User: An arginine on a helix of the HTH-type transcriptional repressor NicR meets three glutamates of my 78-residue minibinder.

The target is: MQERTGQDRSSPGGKEEPARPGSAADQRAQRGFDLGILPELVGYNIRRAQVLVFQDFARRIERHRITPGQFGVLTIIHRNAGLNQSDLGQAMGVDRSTVVAVIGRLEKRGLVERRPAPNDRRSYALHLSPQGETLYDVLAGDVRAHDEGVTEALDAGERAELIALLKKLNGNGAS

My starting binder is: MSKYTEKEMIKLALAFSESEDDDGGSEISAEEYIEILEELYLKNKRFQELANQAGLFLMSLSKEEKKEYASIFRELLQ

Folding the sequences together gives this model.
């Protein structure tokens, strides 16, 4: 029997394994069962990498009481000061009601400010507060450390190529 | 969400996730739903692990993500 059906489902919710070099988890899983063609599939490898990367990311920003989604919002506002909530929703790929809720919570924490838009469109221009800018600088440092850590087994050329290949894969699926 | 226990938050969010309404016709608003997702992500390690595993990075109100969250909430309530 070469095929394992159990691996085509979401993994259990545990994070039993610490962060590891890229093939160690595959070798451990193979010792338990014959995985057949699964380790040769792009989707299988993307899924396993995603779990490790997201777990490390969450661990590093956890102490700041910021979710990955909130970090994304802070990043977009930081890079695009003055954008409105509709633009933010488009940039994040989420509905407007979600954006309103997330912005409200970040504003309540004193991290984001709604300012009157210059052209009187009855919309708000979004900015990071001084506290938000300070927190963002710390978060960005932690995220850089995360990115370097999870790609430690890759040299700079390999890291750049991996990113380029993933972007190419994502673009090929758009049409 | 200081007025709900963690178990109450999970049950309310599950009901919202299973709702067909865009804003959820449940006992909580869409804003409260997002707040519960954020609180659970920060305070409940099992929820965090399951959400990360499912790639639920952007905590949205989309029907697809609500369906995935419902699956997680059902697991947490077992």
């Amino acid at each position: 029997m070469q095929e394992r059906t159990g691996q085509d489902r979401s993994s259990p919710g545990g994070k039993e394994e610490p962060a590891r070099p890229g093939s160690a988890a595959d070798q451990r899983a193979q010792r338990g069962f014959d995985l057949g063609i699964l380790p040769e599939l792009v989707g299988y490898n993307i899924r396993r990498a995603q779990v490790l990367v997201f777990q490390d990311f969450a661990r590093r920003i956890e102490r700041h009481r910021i979710t990955p989604g909130q970090f994304g919002v802070l990043t977009i506002i930081h890079r695009n000061a003055g954008l409105n909530q509709s633009d933010l929703g488009q940039a994040m790929g989420v509905d407007r009601s979600t954006v309103v809720a997330v912005i409200g919570r970040l504003e309540k924490r004193g991290l984001v400010e709604r300012r009157p838009a210059p052209n009187d469109r009855r919309s708000y221009a979004l900015h990071l507060s001084p506290q938000g800018e300070t927190l963002y600088d710390v978060l960005a440092g932690d995220v850089r450390a995360h990115d370097e850590g999870v790609t430690e087994a890759l040299d700079a050329g390999e890291r750049a190529e991996l990113i380029a290949l993933l972007k190419k894969l994502n673009g090929n699926g758009a049409s | 969400m200081s007025k709900y226990t963690e178990k109450e938050m999970i049950k309310l969010a599950l009901a919202f996730s299973e709702s067909e309404d865009d804003d959820g016709g449940s006992e909580i608003s869409a804003e409260e739903y997002i707040e519960i997702l954020e609180e659970l992500y920060l305070k409940n390690k099992r929820f965090q692990e399951l959400a990360n595993q499912a790639g639920l990075f952007l905590m949205s109100l989309s029907k697809e993500e609500k369906k995935e969250y419902a699956s997680i909430f059902r697991e947490l309530l077992q």

How do they fit together?

Expert: That is target Arg105, which pairs with Glu35, Glu38 and Glu39 on binder helix 2. Binder helix 3 and the following loop lie against target Phe54 and Gly69. All structures and binding effects here are computed predictions, not experimental findings. Each variant is compared with the template, the best design so far.

User: Binder Glu38 touches target Thr67, Gln70 and Arg105. On helix 3, Gln48 touches target Ala58, and Gln53 makes backbone hydrogen bonds with target Arg47 and Gln50. Would Glu38Gly, Gln48Asn and Gln53Ser help or hurt?

Expert: Hurt badly, by prediction. No reliable bound arrangement emerges. Glycine removes a charge and may weaken the helix, though any of these swaps could contribute.

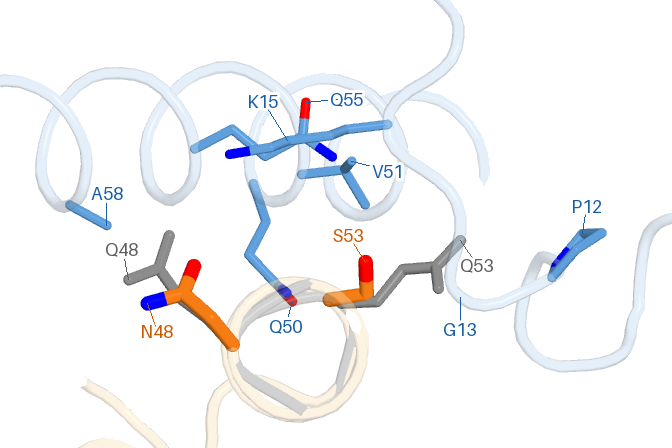
Gln53Ser and Gln48Asn are overlaid on the starting pose near target Gln50 and Ala58, with old side chains gray, new ones orange and target residues blue. Dashes in these pictures mark polar contacts in a single prediction; the discussion ignores those that don't recur across predictions.

User: Binder Glu35 pairs with target Arg105, Ala54 grazes target Arg47, and Glu49 has no lasting contact. Tighter or looser after Glu35Asp, Glu49Lys and Ala54Met?

Expert: Much looser, as modelled, and the binder cannot be placed confidently. Aspartate may fall short of the arginine, or methionine may crowd the interface.

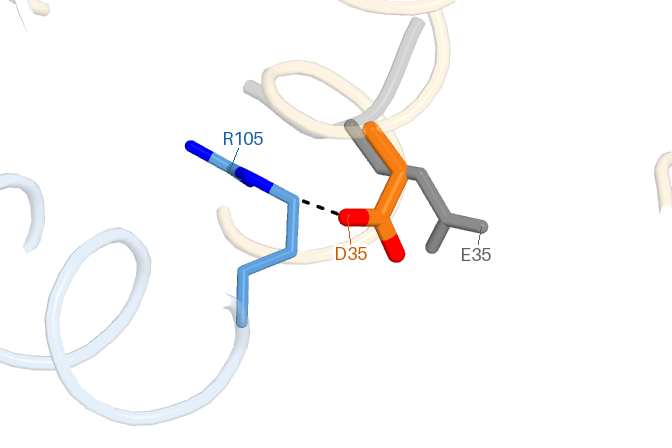
Glu35Asp is shown beside target Arg105.

User: On helix 2, Leu42 touches target Arg65 and Thr67, and Lys43 sits near that arginine. Loop residue Phe57 contacts the target's Phe54, Phe57, Pro68 and Gly69. Would Leu42Phe, Lys43Glu and Phe57Gln give me a better binder?

Expert: Yes, a better predicted binder, which becomes the template. Phe42 adds target Glu62 and Ile66, Glu43 forms a salt bridge with target Arg65, and Gln57 keeps target Phe54 and the backbone bond to Gly69. Broader packing and turning repulsion into attraction probably help, but the pose also shifts, so credit cannot be divided.

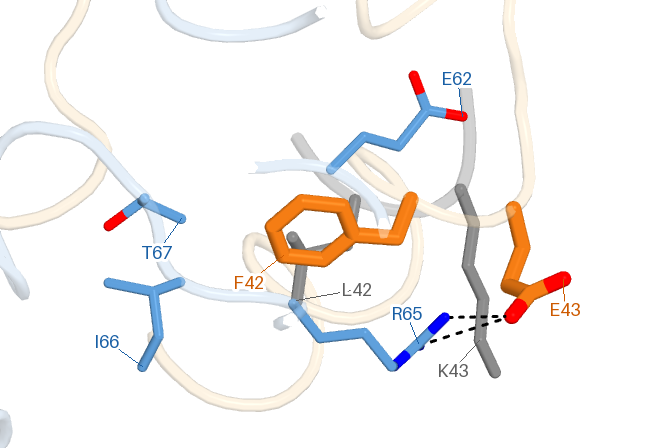
Leu42Phe and Lys43Glu are shown with target Glu62, Arg65, Ile66 and Thr67.

User: Binder Phe42 covers that patch, Glu39 now pairs with target Arg65, and loop residue Leu61 touches target Ser97 and Thr98. How do Glu39Ser, Phe42Trp and Leu61Glu rate for affinity?

Expert: Negative, the predictions say. Trp42 additionally reaches target Ala58, but Ser39 loses the salt bridge and Glu61 approaches the like-charged target Asp95. Those costs may outweigh the extra packing.

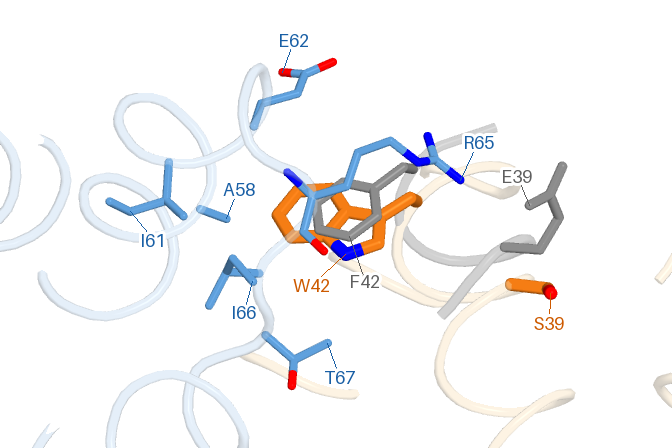
Phe42Trp and Glu39Ser are shown with target Ala58, Glu62, Arg65 and Thr67.

User: Binder Glu35 rests against target Arg105, and Phe42 against the target's Arg65 patch. Would Glu35Tyr with Phe42Lys help or hurt?

Expert: It is predicted to hurt greatly, leaving no dependable pose. One possible reason is that lysine replaces ring packing with a positive charge beside an arginine.

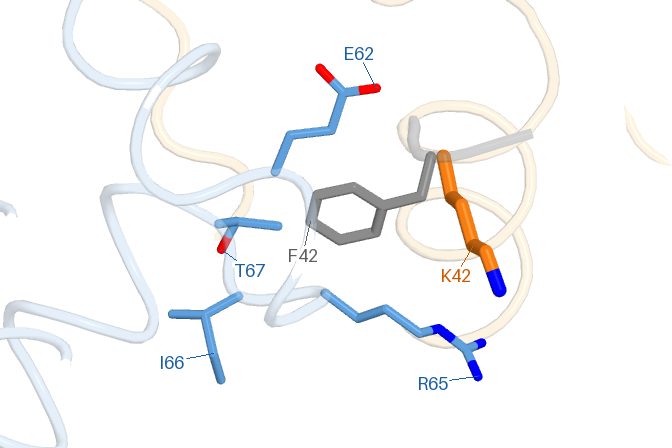
Phe42Lys is shown with target Glu62, Arg65, Ile66 and Thr67.

User: In the binder loop, Met59 touches target Gly69, Met92 and Val94, while Ser60 brushes target Thr98. Tighter or looser after Met59Thr and Ser60Asn?

Expert: Tighter, as computed, so both join the template. Thr59 sits against target Gly69, Gln70 and Val102, and Asn60 against target Val94. Binder Ile34 gains target Ala101 and Val102, and Gln57 gains a backbone hydrogen bond with target Thr67. The shorter threonine may let the binder settle closer.

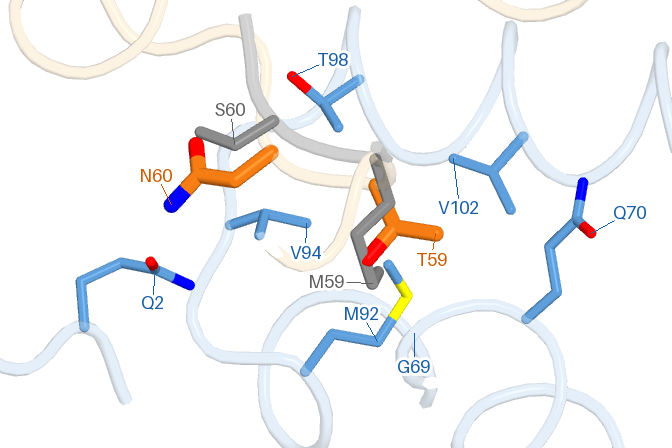
Met59Thr and Ser60Asn are shown with target Gly69, Gln70, Val94 and Val102.

User: Binder Glu38 now hydrogen-bonds to target Gln70 and bridges target Arg105 and Arg109. Loop residue Gly55 skims target Gln50 and Phe54. Would ordering Glu38Asn with Gly55His give me a better binder?

Expert: No, a far worse one is expected, with no trustworthy placement. Neutral asparagine cannot form those salt bridges, and histidine may not fit where glycine does.

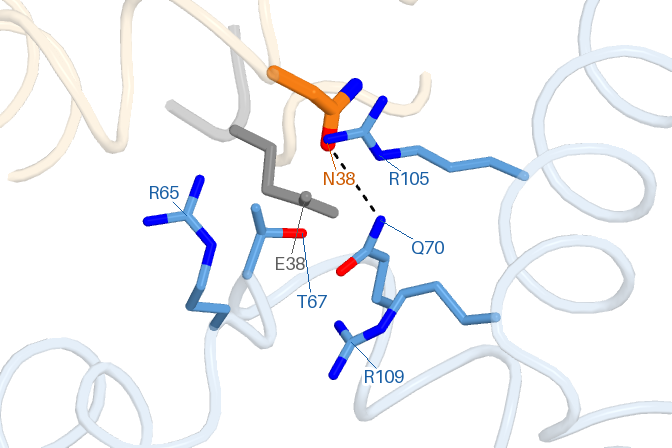
Glu38Asn is shown with target Gln70, Arg105 and Arg109.

User: Binder Leu58 leans on target Thr67, and Thr59 on target Gly69, Gln70 and Val102. Rate Leu58Pro with Thr59Phe for affinity.

Expert: Strongly negative, by prediction. Pro58 keeps its contact, while Phe59 trades target Gln70 for Met92 and Val94. Binder Glu38 loses its bridge to target Arg109. A bulkier, stiffer loop may displace helix 2.

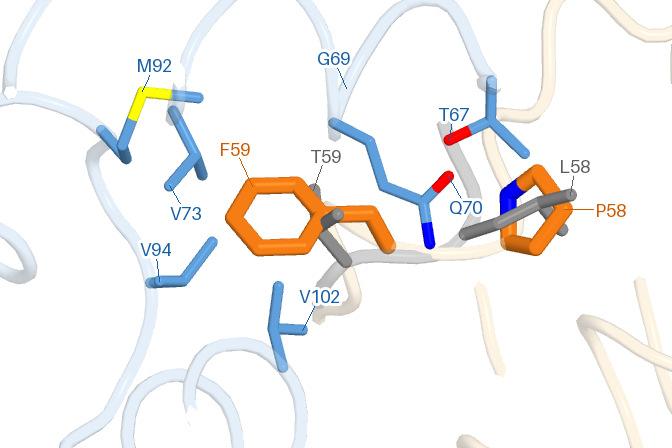
Thr59Phe and Leu58Pro are shown with target Thr67, Gln70, Met92 and Val94.

User: Binder Leu58 and Leu61 touch target Thr67 and Thr98, respectively. Would Leu58Gln with Leu61Val help or hurt?

Expert: Hurt, as modelled. Gln58 only grazes target Thr67 and Pro68, and Val61 hardly reaches target Thr98. Leucine's nonpolar reach seems useful against these threonines.

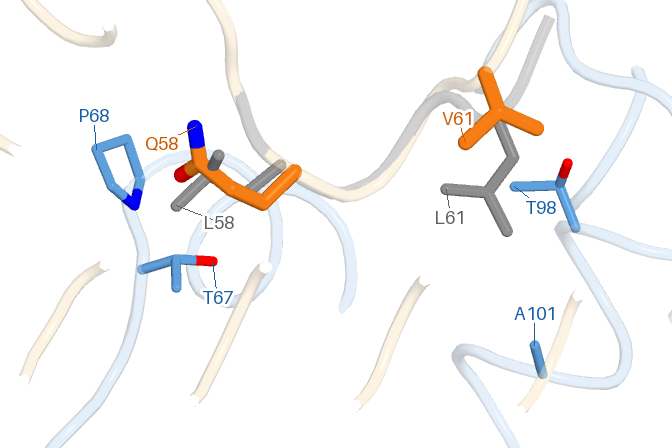
Leu61Val and Leu58Gln are shown with target Thr67, Pro68 and Thr98.

User: On helix 2, Glu31 touches target Gly104 and Arg105 and pairs with target Lys108. Glu65, on binder helix 4, has no stable contact. Tighter or looser after Glu31Lys and Glu65Asp?

Expert: Looser, by prediction. Lys31 merely brushes target Ala101, and binder Ile34 loses target Val102 and Arg105. The positive patch plausibly turns lysine away.

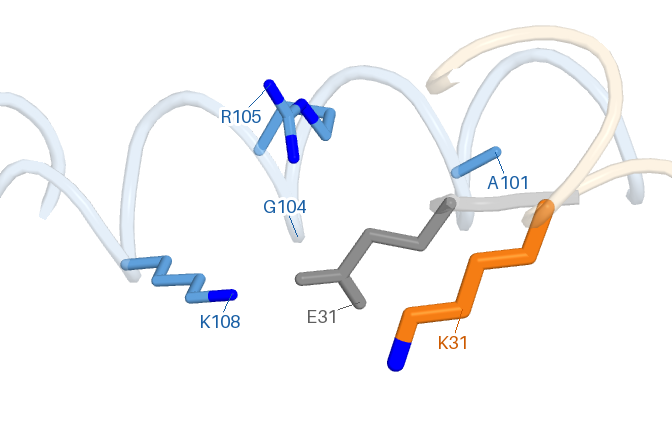
Glu31Lys is shown with target Ala101, Gly104, Arg105 and Lys108.

User: With binder Glu31 on that patch and Leu61 on target Thr98, would Glu31Lys plus Leu61Ala make a better binder?

Expert: No, a worse one is predicted. Lys31 rests on target Ala101 without the salt bridge, and Ala61 scarcely meets target Thr98. Both Lys31 variants suggest this position prefers an acid, though neither isolates it.

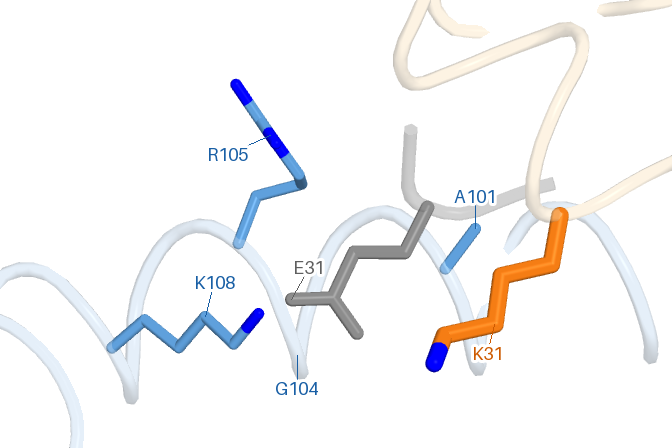
Glu31Lys is shown in this variant near target Ala101, Arg105 and Lys108.

User: Binder Thr59 meets target Gly69, Gln70 and Val102, and Asn60 meets target Val94. Rate Thr59Phe with Asn60Ser.

Expert: Negative for predicted affinity. Phe59 touches target Gly69 and Met92, Ser60 just skims target Thr98, and binder Gln57 loses its backbone bond with target Thr67. Again, the ring may be too large for the loop to settle.

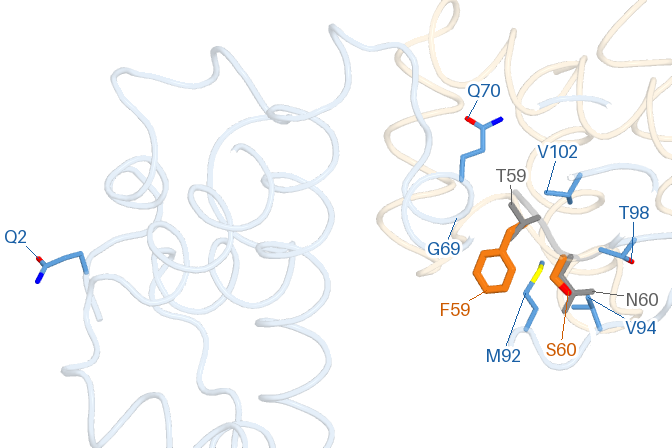
Thr59Phe and Asn60Ser are shown with target Gly69, Gln70, Met92 and Val94.

User: Binder Glu39 pairs with target Arg65, and Leu61 touches target Thr98. Would Glu39Leu with Leu61Ala help or hurt?

Expert: Hurt severely, as computed. Neither new residue holds a contact, and binder Gln57 loses target Phe54 and its bond with Thr67. Removing a charge pair and a packing contact together may loosen both helix and loop.

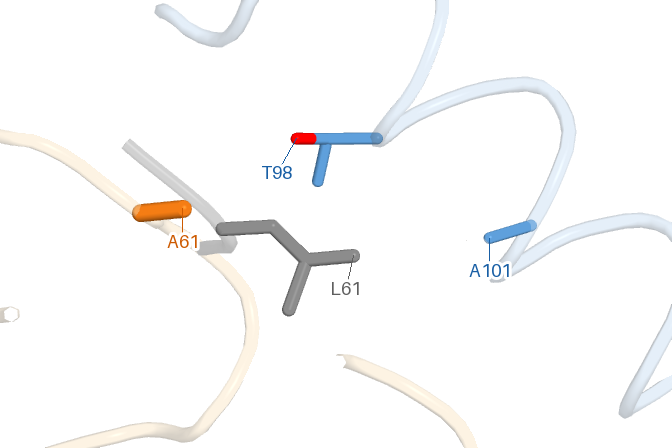
Leu61Ala is shown with target Thr98 and Ala101.

User: Ala30 on helix 2 grazes target Ala101. Asn52 on helix 3 touches target Phe54 and makes a backbone hydrogen bond with target Gln50. Tighter or looser after Ala30Glu and Asn52Tyr?

Expert: Much looser is the prediction. Glu30 bonds to target Ser97 and Tyr52 adds target Ala58 and Pro68, but helix 2 loses contacts with target Gly104 and Val102 and its bridge to Arg109. The larger side chains may lever it out of place.

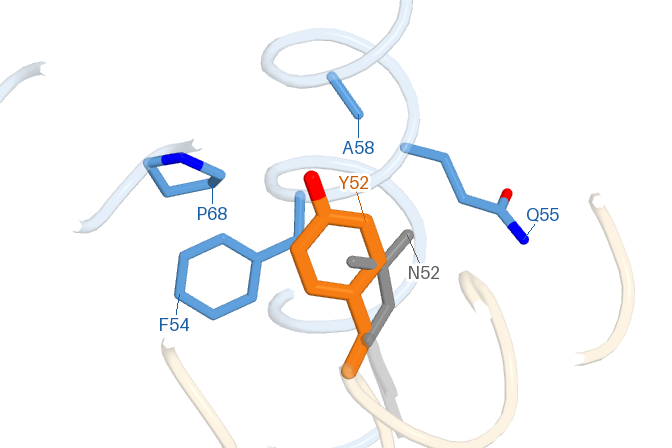
Asn52Tyr is shown with target Phe54, Gln55, Ala58 and Pro68.

User: Binder Glu38 holds target Gln70, Arg105 and Arg109, while loop residue Leu56 brushes target Phe54. Would Glu38Asp with Leu56Val give me a better binder?

Expert: No, a far worse one by prediction, without a credible pose. The charge is retained, so reach may matter too, although valine could also distort the loop.

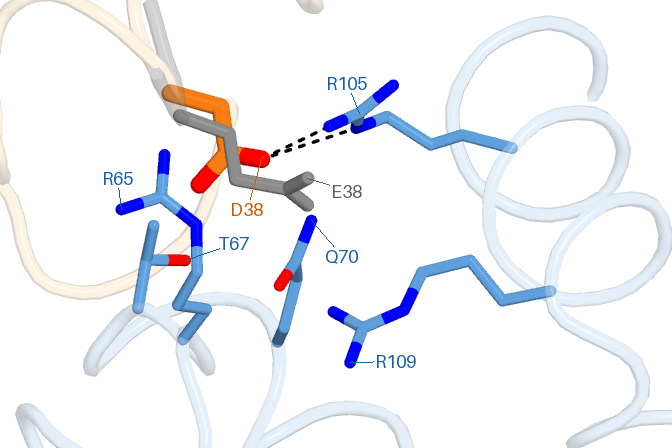
Glu38Asp is shown with target Gln70, Arg105 and Arg109.

User: Binder Asp23 lies in a loop without a steady partner, and Asn52 meets target Gln50 and Phe54. Rate Asp23Glu with Asn52Ile.

Expert: Positive for predicted affinity, so both are kept. Glu23 still has no partner. Ile52 retains the backbone bond and lies against target Val51, Phe54 and Gln55. Binder Gln57 gains contacts with target Pro68 and Gly69, while binder Tyr41 and Phe42 shed some packing. A compact nonpolar side chain probably suits this partly hydrophobic surface, though the swaps are not separated.

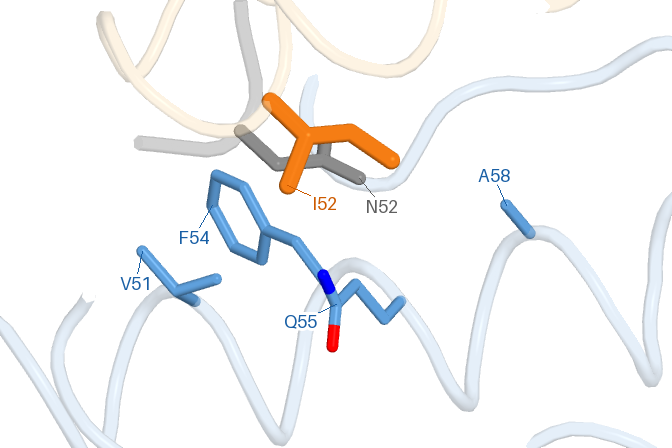
Asn52Ile is shown with target Val51, Phe54, Gln55 and Ala58.

User: Which design is best overall?

Expert: The template carrying Asp23Glu, Leu42Phe, Lys43Glu, Asn52Ile, Phe57Gln, Met59Thr and Ser60Asn. It is predicted to bind far better than the start, with a confidently modelled interface.

Its sequence is: MSKYTEKEMIKLALAFSESEDDEGGSEISAEEYIEILEELYFENKRFQELAIQAGLQLTNLSKEEKKEYASIFRELLQ

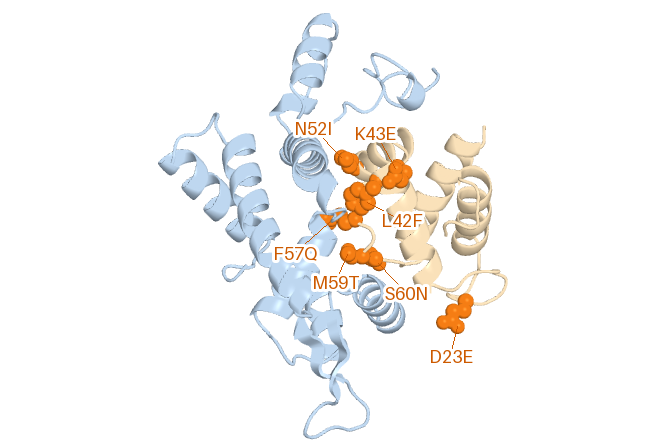
The whole complex shows the target in pale blue and the binder in pale orange, with changed side chains as orange spheres.

User: What does this target want from a binder?

Expert: The swaps come in groups, so each preference is an inference. On helix 2, the predictions favor glutamates at 31, 35 and 38 facing target Arg105, Lys108 and Arg109, with Ile34 against target Ala101 and Val102. Near target Arg65, they favor phenylalanine at 42 and glutamates at 39 and 43.

They also favor isoleucine at 52 against target Phe54, and a close-fitting loop: Gln57 and a small Thr59 by target Gly69, Asn60 on target Val94, and leucines at 58 and 61 on target Thr67 and Thr98.

They disfavor shortening or neutralizing binder Glu38, lysine at 31 or 42, bulky rings at 52 or 59, and smaller or acidic residues at 61.